# Antibody Fv mutations against a Rhodococcus hoagii EF-hand domain-containing protein

The target was an EF-hand domain-containing protein from Rhodococcus hoagii, possibly a single domain of it.

Target sequence: MTTRGTGSRNEADRVTLNAIAASLDAMIGSGASSKAAGVSGADLRRDFGLVHKFLTAYDIGQPGLVDADEFDRLVAQYT

Starting Fv, with VH and VL each numbered sequentially: VH: QVQLQESGPGLVKPSETLSLTCTVSGYSSISEHNWNWIRQPFGKGLEWMGYIDSNGNTYFNPSLKNRVTISRDTSKNQFSLKLSSVTAADTAVYYCARGNPFGLPYYWGQGTTVTVSS VL: DIQMTQSPSSLSASVGDRVTITCRASQDIKDILNWYQQKPGKAPKLLIYYTDALLSGVPSRFSGSGSGTDYTFTISSLQPEDIATYFCQQSNGYPWTFGGGTKLEIK

Co-folded model of the target and the binder:
């Protein structure tokens, strides 16, 4: 893993992912609100899984495991 | 890179308290992440014992509650395990490990063997 | 507690064989399932996290799959250096629990 300026990028991405995780946690916990937003329970679990994988990738020093397109989709959908 | 090293007595008498320390080095602060103790009795599987989080809160395996204490010393970048009232069943290799909020111990110490015997 | 039933407990296979190890959870663990390799006298080494995410540097012959309660670890073509004990571990619910392990040997 080698990244230019990743210290700053990694920190910003972690903050964003933690905010998304909080939103997903709330939607999963309240079940019914996800239906109104057009997001199924399965979609929420899949997206929580992606957030988990991306946060873990940063934690273990492997940011190359973070898919940029999926990251951007998560940001668009949950922020 | 993160390095963890267990230290403490290798022999503990029954009914006494097992006490271990994990020293963390390599640009990792004990004030960040989750810091775990995990043990492996000989010929058996691994058992998560507990962790201390970045805020100093502790979480323990219910099977060991009332016997386990986990603490930290931020000035020495160390965290410690105490297991009270030990028996032969507590004989195991003890590992310290850094984990993330999702319960993934990734950086492990080399392990230290503790034998409980008279 | 979430019980992790890992099978088989031991396995003997030839170099080049496809090896499959399974873990079954007593309840849905929502894909939060990790796989470790442990060689004698060493700490466990993480190979795969969150069901199927391989760590960098882990050979591509290793893979993971599954969902819900049923999870599988596969070595597509066994190599001599793969002799080890393999463990699954769930972290969906406290306490975090490990499978009993699979001791893998070469015939």
């Amino acid at each position: 893993m080698t990244t230019r300026g990743t210290g700053s990028r990694n920190e910003a991405d972690r903050v964003t992912l933690n905010a998304i995780a909080a939103s997903l946690d709330a939607m999963i916990g309240s079940g019914a609100s996800s239906k109104a937003a057009g997001v199924s329970g399965a979609d929420l679990r899949r997206d929580f899984g992606l957030v988990h994988k991306f946060l873990t990738a940063y934690d273990i020093g492997q940011p190359g495991l973070v898919d940029a397109d999926e990251f951007d989709r998560l940001v668009a959908q949950y922020t | 890179q993160v390095q963890l090293q267990e230290s403490g007595p290798g022999l503990v008498k029954p009914s006494e308290t097992l006490s271990l320390t994990c020293t963390v080095s390599g640009y990792s602060s004990i004030s960040e992440h989750n810091w775990n103790w995990i043990r492996q009795p000989f010929g058996k599987g691994l058992e998560w014992m507990g962790y201390i989080d970045s805020n100093g809160n502790t979480y323990f395996n219910p099977s060991l509650k009332n016997r386990v204490t986990i603490s930290r010393d931020t000035s020495k970048n160390q965290f410690s395990l105490k297991l009270s009232s030990v028996t032969a069943a507590d004989t195991a290799v003890y590992y310290c490990a850094r984990g993330n909020p999702f319960g993934l111990p990734y950086y492990w110490g080399q392990g230290t063997t503790v034998t409980v015997s008279s | 507690d979430i019980q992790m039933t890992q099978s088989p407990s031991s396995l003997s296979a030839s170099v080049g064989d496809r090896v499959t190890i399974t873990c079954r959870a007593s309840q849905d663990i929502k894909d939060i399932l990790n796989w470790y390799q442990q060689k004698p006298g060493k700490a466990p080494k993480l190979l795969i996290y969150y069901t199927d995410a391989l760590l960098s540097g882990v050979p591509s012959r290793f893979s993971g799959s599954g969902s819900g309660t049923d999870y599988t670890f596969t070595i597509s073509s066994l190599q001599p250096e793969d002799i080890a004990t393999y463990f699954c571990q769930q972290s969906n619910g406290y306490p975090w629990t490990f499978g009993g392990g699979t001791k893998l040997e070469i015939k």

All structures and binding outcomes here were computer predictions, not measurements.

## 1. VH R98→S/L104→A/Y107→Q

In CDR-H3, VH R98 formed a salt bridge with target D59 and hydrogen-bonded to its backbone. VH L104 and Y107 only grazed target T56 and I60, respectively.

Replacing all three was predicted to impair binding severely, so the starting Fv remained the working design. The candidate could not be placed reliably on the target. Losing the charge pair was a plausible cause, since serine is short and neutral, but the other mutations may also have disturbed the loop.

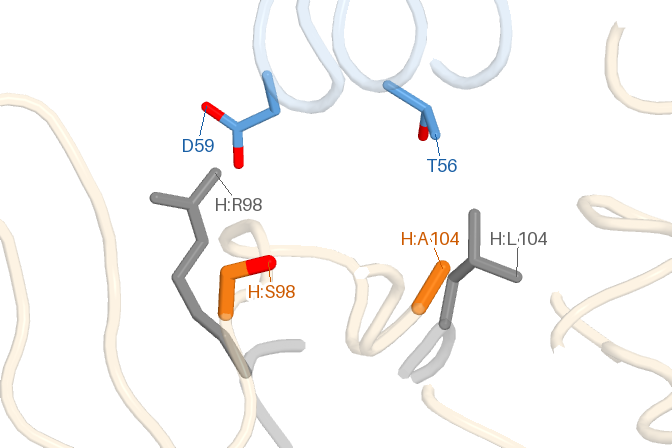
VH R98→S/L104→A near target T56 and D59, with old side chains in gray, new ones in orange and target residues in blue. Each close-up shows one of several predicted models, with close polar atoms joined by dashes; the description keeps to bonds found in a majority of the models.

## 2. VH F102→S and VL Y49→V/Y50→S

VH F102 lay against target F48, H52 and L55. VL Y49, a framework residue, touched target K53, T56 and L65 and hydrogen-bonded to the K53 backbone, while VL Y50 covered target G49, H52 and K53.

The result was a large predicted loss, with no trustworthy binding geometry. Aromatic rings can cover a broad stretch of helix, and exchanging three for small side chains probably removed too much contact surface.

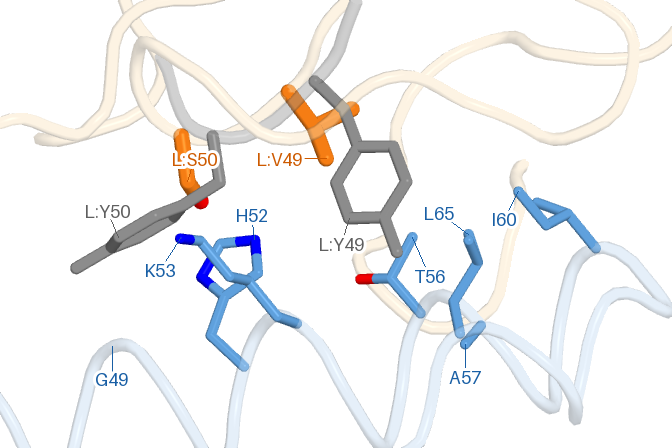
VL Y49→V/Y50→S overlaid on the working design's pose, near target residues including G49, H52, K53, T56 and L65.

## 3. VH N100→T/F102→M/Y106→R

VH N100 hydrogen-bonded to target T56 and rested against D59. VH F102 met target F48, H52 and L55, and VH Y106 leaned on target I60.

This candidate was predicted to be very harmful, and its contacts remained uncertain. Threonine may not reproduce asparagine's hydrogen bond, and arginine would bring a charge beside hydrophobic target I60, though neither effect was tested alone.

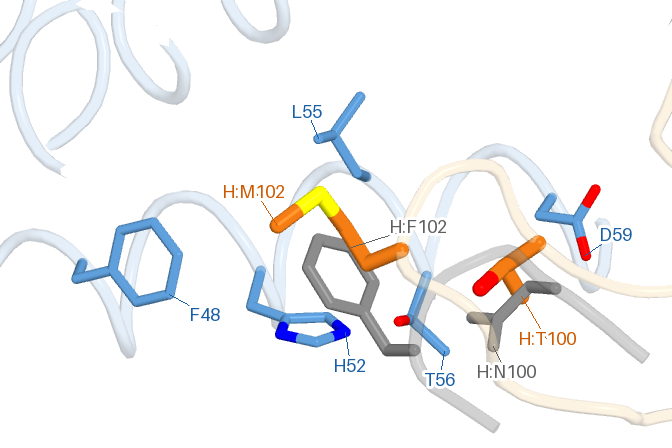
VH N100→T/F102→M with target F48, H52, L55, T56 and D59.

## 4. VH F102→L and VL Y49→S

These mutations replaced the VH ring touching target F48, H52 and L55 and the VL ring spanning target K53, T56 and L65.

Predicted binding fell sharply, and no dependable pose emerged. Leucine preserves hydrophobic character, whereas serine keeps a hydroxyl but little of tyrosine's reach. That made VL Y49→S a reasonable suspect without clearing its partner.

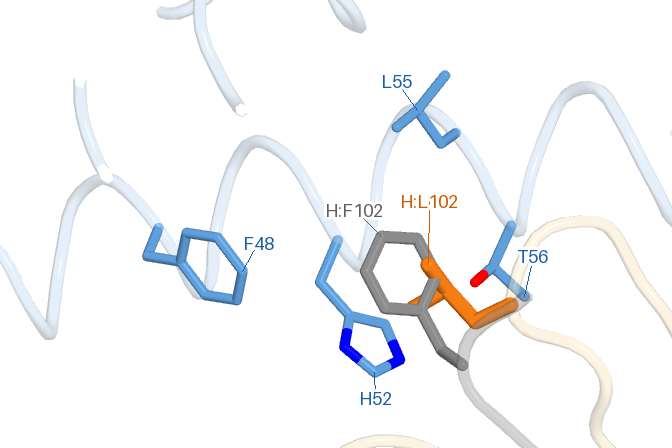
VH F102→L overlaid on the working design's pose, beside target F48, H52, L55 and T56.

## 5. VH F102→I/Y106→G and VL K30→H

VH F102 contacted the patch around target H52, and VH Y106 contacted target I60. VL K30, in CDR-L1, had no consistent partner.

A large predicted loss followed, leaving the Fv's placement unclear. Glycine would remove the side chain covering target I60 and could loosen CDR-H3, although the other two mutations may have contributed.

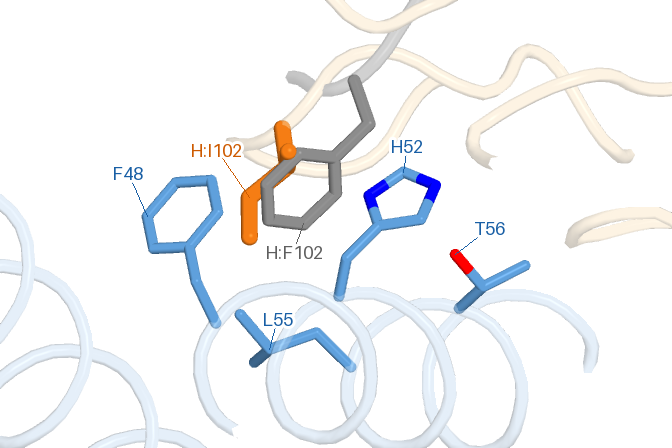
VH F102→I beside target F48, H52, L55 and T56.

## 6. VH R98→D and VL Y50→Q/L55→K

VH R98 paired with target D59. In CDR-L2, VL Y50 lay over target G49, H52 and K53, and VL L55 touched target I60 and Q62.

The combination was predicted to impair binding greatly and gave no credible complex. Aspartate would turn the attraction to target D59 into a likely repulsion. The VL mutations also exchanged good packing groups for flexible polar ones, which may have added to the cost.

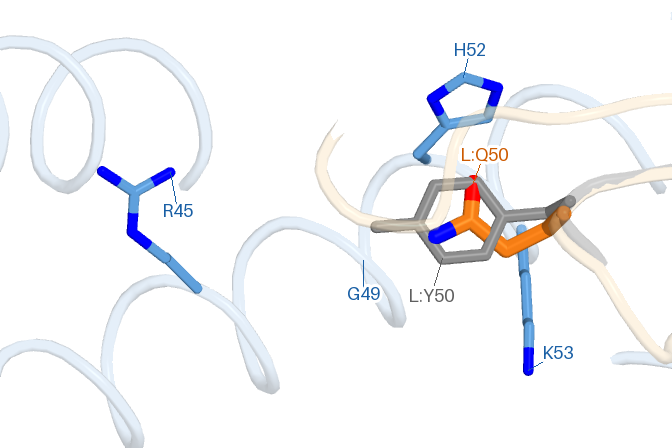
VL Y50→Q overlaid on the working design's pose, with target R45, G49, H52 and K53.

## 7. VH F102→V/Y106→F

This candidate shortened VH F102, which met target F48, H52 and L55, and removed the hydroxyl from VH Y106, which met target I60.

It was predicted to be harmful, though less so than the preceding candidates. Its pose was too uncertain to explain the difference. Phenylalanine retained a ring for target I60, while short, branched valine may have fitted the target H52 patch poorly.

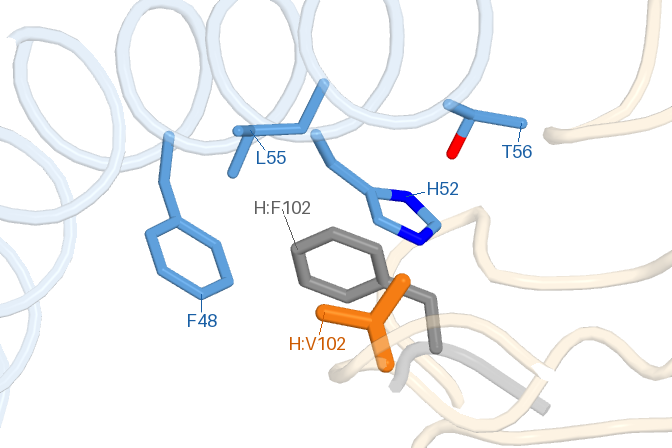
VH F102→V with target F48, H52, L55 and T56.

## 8. VH R98→G and VL Y50→F/D52→E

VH R98 and VL D52 made salt bridges to target D59 and K53, respectively. VL Y50 rested on target G49, H52 and K53.

The predicted loss was large, and the new contacts could not be assigned. Both VL mutations were chemically conservative, so removing the arginine was the simplest explanation. Still, even glutamate's extra methylene can misalign a salt bridge.

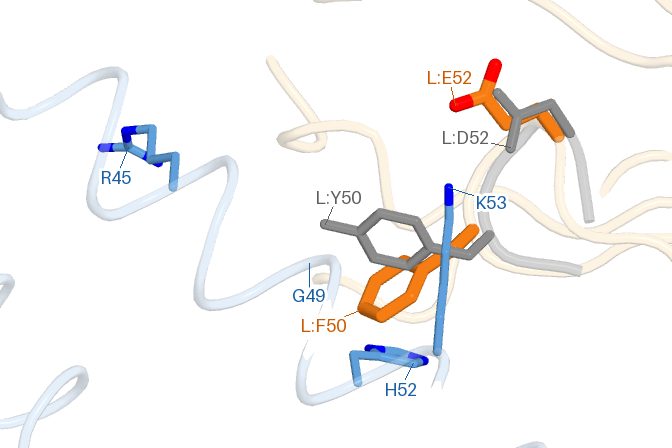
VL Y50→F/D52→E overlaid on the working design's pose, near target R45, G49, H52 and K53.

## 9. VL D31→E/N92→G

Neither VL D31 in CDR-L1 nor VL N92 in CDR-L3 made a persistent contact with the target.

The pair was predicted to improve binding, and this candidate became the working design. VL E31 formed a salt bridge with target R45, as did the unchanged VL D28, while VL G92 had no regular partner. Glutamate's extra reach probably helped the loop engage the arginine, although an indirect contribution from the glycine could not be excluded.

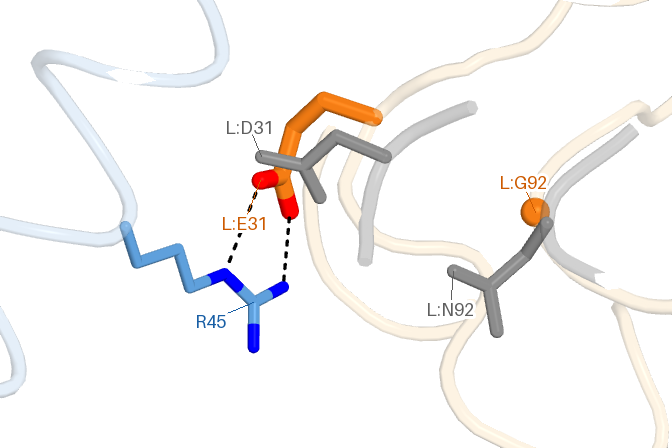
VL D31→E/N92→G with target R45.

## 10. VH F102→Q and VL I32→E/S56→N

In the new working design, VH F102 touched target H52 and L55, and VL I32 also touched target H52. VL S56 made a backbone hydrogen bond with target Q62.

Together the mutations were predicted to be very harmful. There was no reliable pose to show why. One possibility was that making both hydrophobic neighbors of target H52 polar cost more than this design could offset.

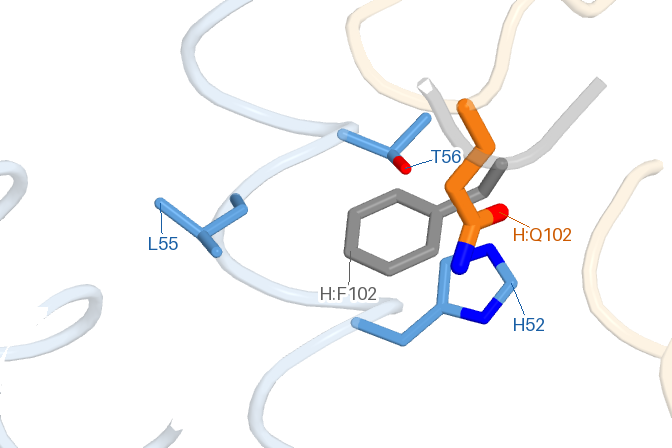
VH F102→Q overlaid on the working design's pose, beside target H52, L55 and T56.

## 11. VL Y50→W/S56→D

VL Y50 sat against target G49, H52 and K53, while VL S56 had its backbone hydrogen bond with target Q62.

This candidate brought a steep predicted loss and no well-defined complex. A helical glycine such as target G49 lets a ring approach closely, and tryptophan may have been too bulky for that fit. The new charge near target Q62 was another possible cause.

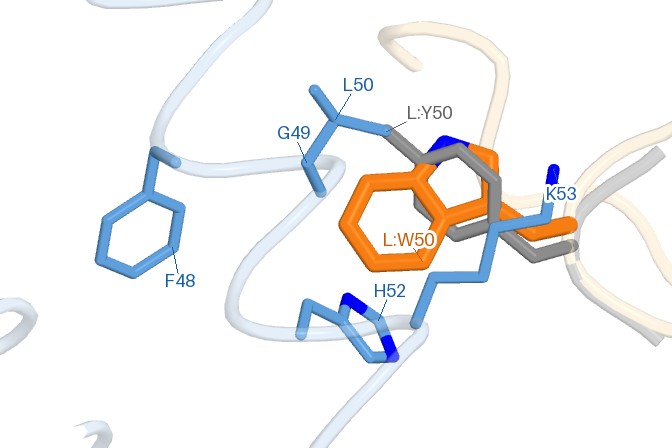
VL Y50→W overlaid on the working design's pose, with target F48, G49, L50, H52 and K53.

## 12. VH F102→I and VL Y50→Q/L55→E

All three original residues supplied packing: VH F102 against target H52 and L55, VL Y50 against target G49, H52 and K53, and VL L55 against target I60 and Q62.

Binding was predicted to be strongly impaired, with the orientation unresolved. As in candidate 6, losing the VL Y50 ring while placing a charge at VL 55 may have weakened the CDR-L2 surface. Neither charge sign had fared well, though both came with other mutations.

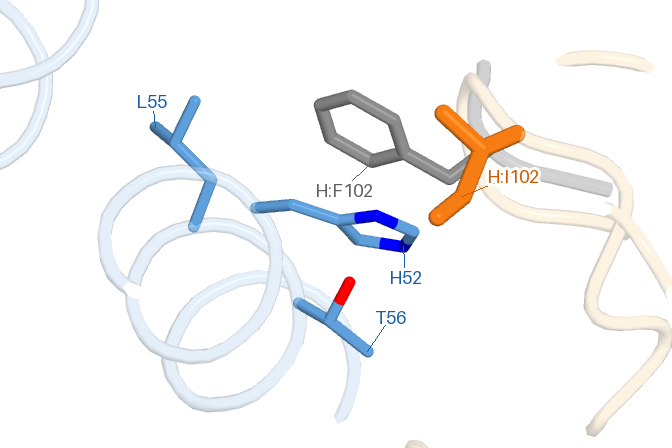
VH F102→I overlaid on the working design's pose, near target H52, L55 and T56.

## 13. VL K30→F/I32→E/S56→N

VL K30 now lay against target R45, bringing two positive side chains together. VL I32 touched target H52, and VL S56 made the backbone hydrogen bond with target Q62.

The outcome was a predicted gain, and all three mutations entered the working design. VL F30 spread across target A42, R45 and R46. VL E32 formed a salt bridge with target R45 and touched G49, while VL N56 kept the backbone bond and added packing against target Q62. VL D28 and E31 switched their salt bridges from target R45 to R46, and VL Y50 lost contact with target H52.

The likely benefit was a better match to the two arginines, with a ring replacing a like charge and an acidic partner for each. No single mutation could be given the credit.

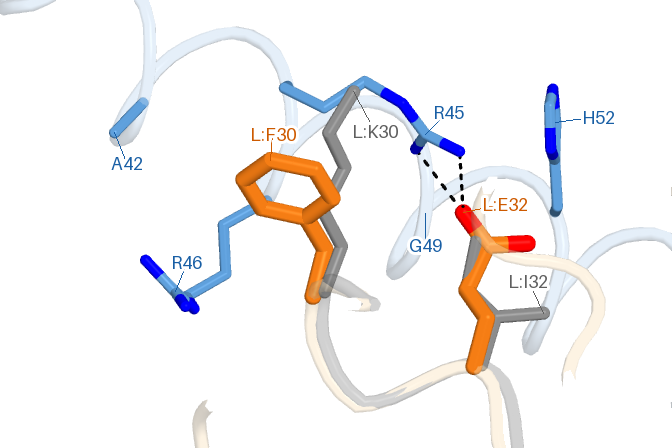
VL K30→F/I32→E with target A42, R45, R46, G49 and H52, with the previous binder overlaid on the new pose.

## 14. VH F102→Q/Y106→F and VL S91→G

VH F102 contacted target H52 and L55. VH Y106 touched target I60 and by now also hydrogen-bonded to target D59. VL S91 only brushed target R45.

This set was predicted to be helpful and was carried into the working design. VH Q102 retained contact with target H52, VH F106 covered target T56 and I60, and VL G91 had no lasting contact. VH R98 regained its salt bridge with target D59, and VH N100 and P101 gained packing against target T56 and L55, respectively. VL E32 lost its bridge to target R45.

CDR-H3 appeared to have settled more closely against the target. Notably, the working design now contained all three mutations from candidate 10, as well as VH Y106→F from candidate 7. Their predicted effects evidently depended on the surrounding residues, perhaps including the extra anchoring from VL F30.

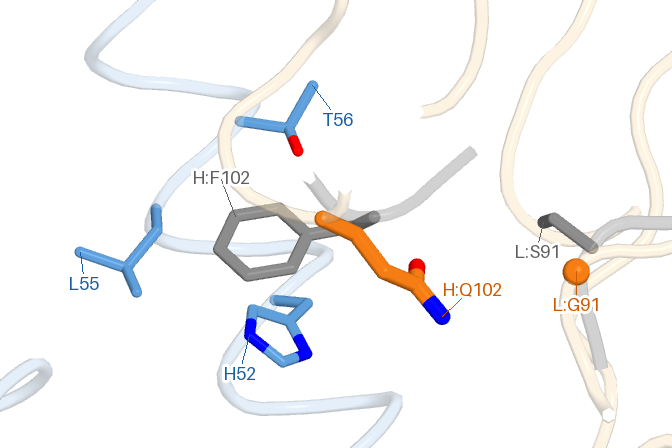
VH F102→Q and VL S91→G with target H52, L55 and T56.

## 15. VH Y107→T and VL Y49→Q

VH Y107 now rested on target I60. VL Y49 contacted target K53, T56, I60 and L65 and hydrogen-bonded to the backbones of target K53 and A57.

Replacing them produced a large predicted loss, so the working design was kept. No convincing pose was found. Both rings bordered target I60, and the smaller polar replacements probably left that hydrophobic patch poorly covered.

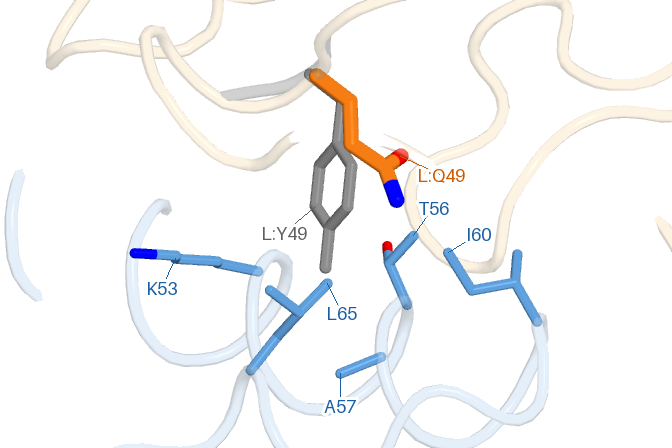
VL Y49→Q overlaid on the working design's pose, with target K53, T56, A57, I60 and L65.

## 16. VH R98→G and VL G92→R

VH R98 held the salt bridge to target D59, and VL G92 made only glancing contact with target R45.

These mutations were predicted to impair binding severely and were not kept. VH G98 had no stable contact, and VL R92 placed a positive charge close to target R45. CDR-H3 contacts also shifted: VH N100 traded its hydrogen bond with target T56 for one with D59, and VH Q102 took over from P101 against target L55 and T56. Lost attraction and new repulsion probably both contributed.

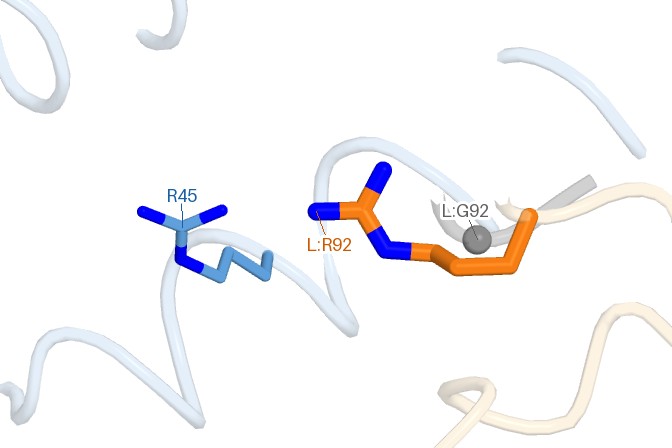
VL G92→R beside target R45.

## The resulting design and what the predictions favored

Candidate 14 was the best overall, with a large predicted gain over the start. It carried VH F102→Q/Y106→F and VL K30→F/D31→E/I32→E/S56→N/S91→G/N92→G.

Final Fv: VH: QVQLQESGPGLVKPSETLSLTCTVSGYSSISEHNWNWIRQPFGKGLEWMGYIDSNGNTYFNPSLKNRVTISRDTSKNQFSLKLSSVTAADTAVYYCARGNPQGLPFYWGQGTTVTVSS VL: DIQMTQSPSSLSASVGDRVTITCRASQDIFEELNWYQQKPGKAPKLLIYYTDALLNGVPSRFSGSGSGTDYTFTISSLQPEDIATYFCQQGGGYPWTFGGGTKLEIK

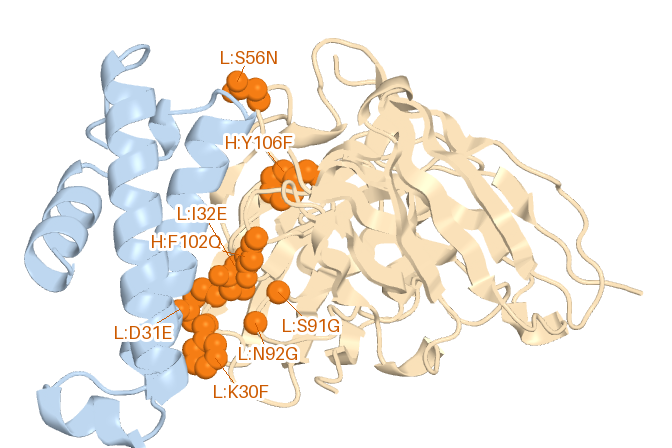
The whole final complex, with the target in pale blue, the binder in pale orange and side chains that differ from the start as orange spheres.

The predictions favored matching charges locally across this mostly helical site. Target R45 and R46 suited an acidic CDR-L1 (VL D28, E31 and E32) with an aromatic ring at VL 30. Target K53 paired with VL D52, and target D59 with the long, positive VH R98.

They also favored aromatic packing: VL Y50 over target G49, L50 and K53, VL Y49 across target K53, T56, I60 and L65, and VH F106 and Y107 around target I60. VH P101 added nonpolar contact, while the asparagines at VH 100 and VL 56 hydrogen-bonded to target T56 and Q62. Beside target H52, VH 102 accommodated phenylalanine or, in a suitable background, glutamine.

The predictions argued against replacing VH R98, VL Y49 or VL Y50, removing the rings at VH 106 and 107, charging VL 55, or placing a positive side chain at VL 92 near target R45. Each of those changes was tried only alongside others, so these cautions were inferences from combinations, and a mutation from a losing candidate could still fit a different background.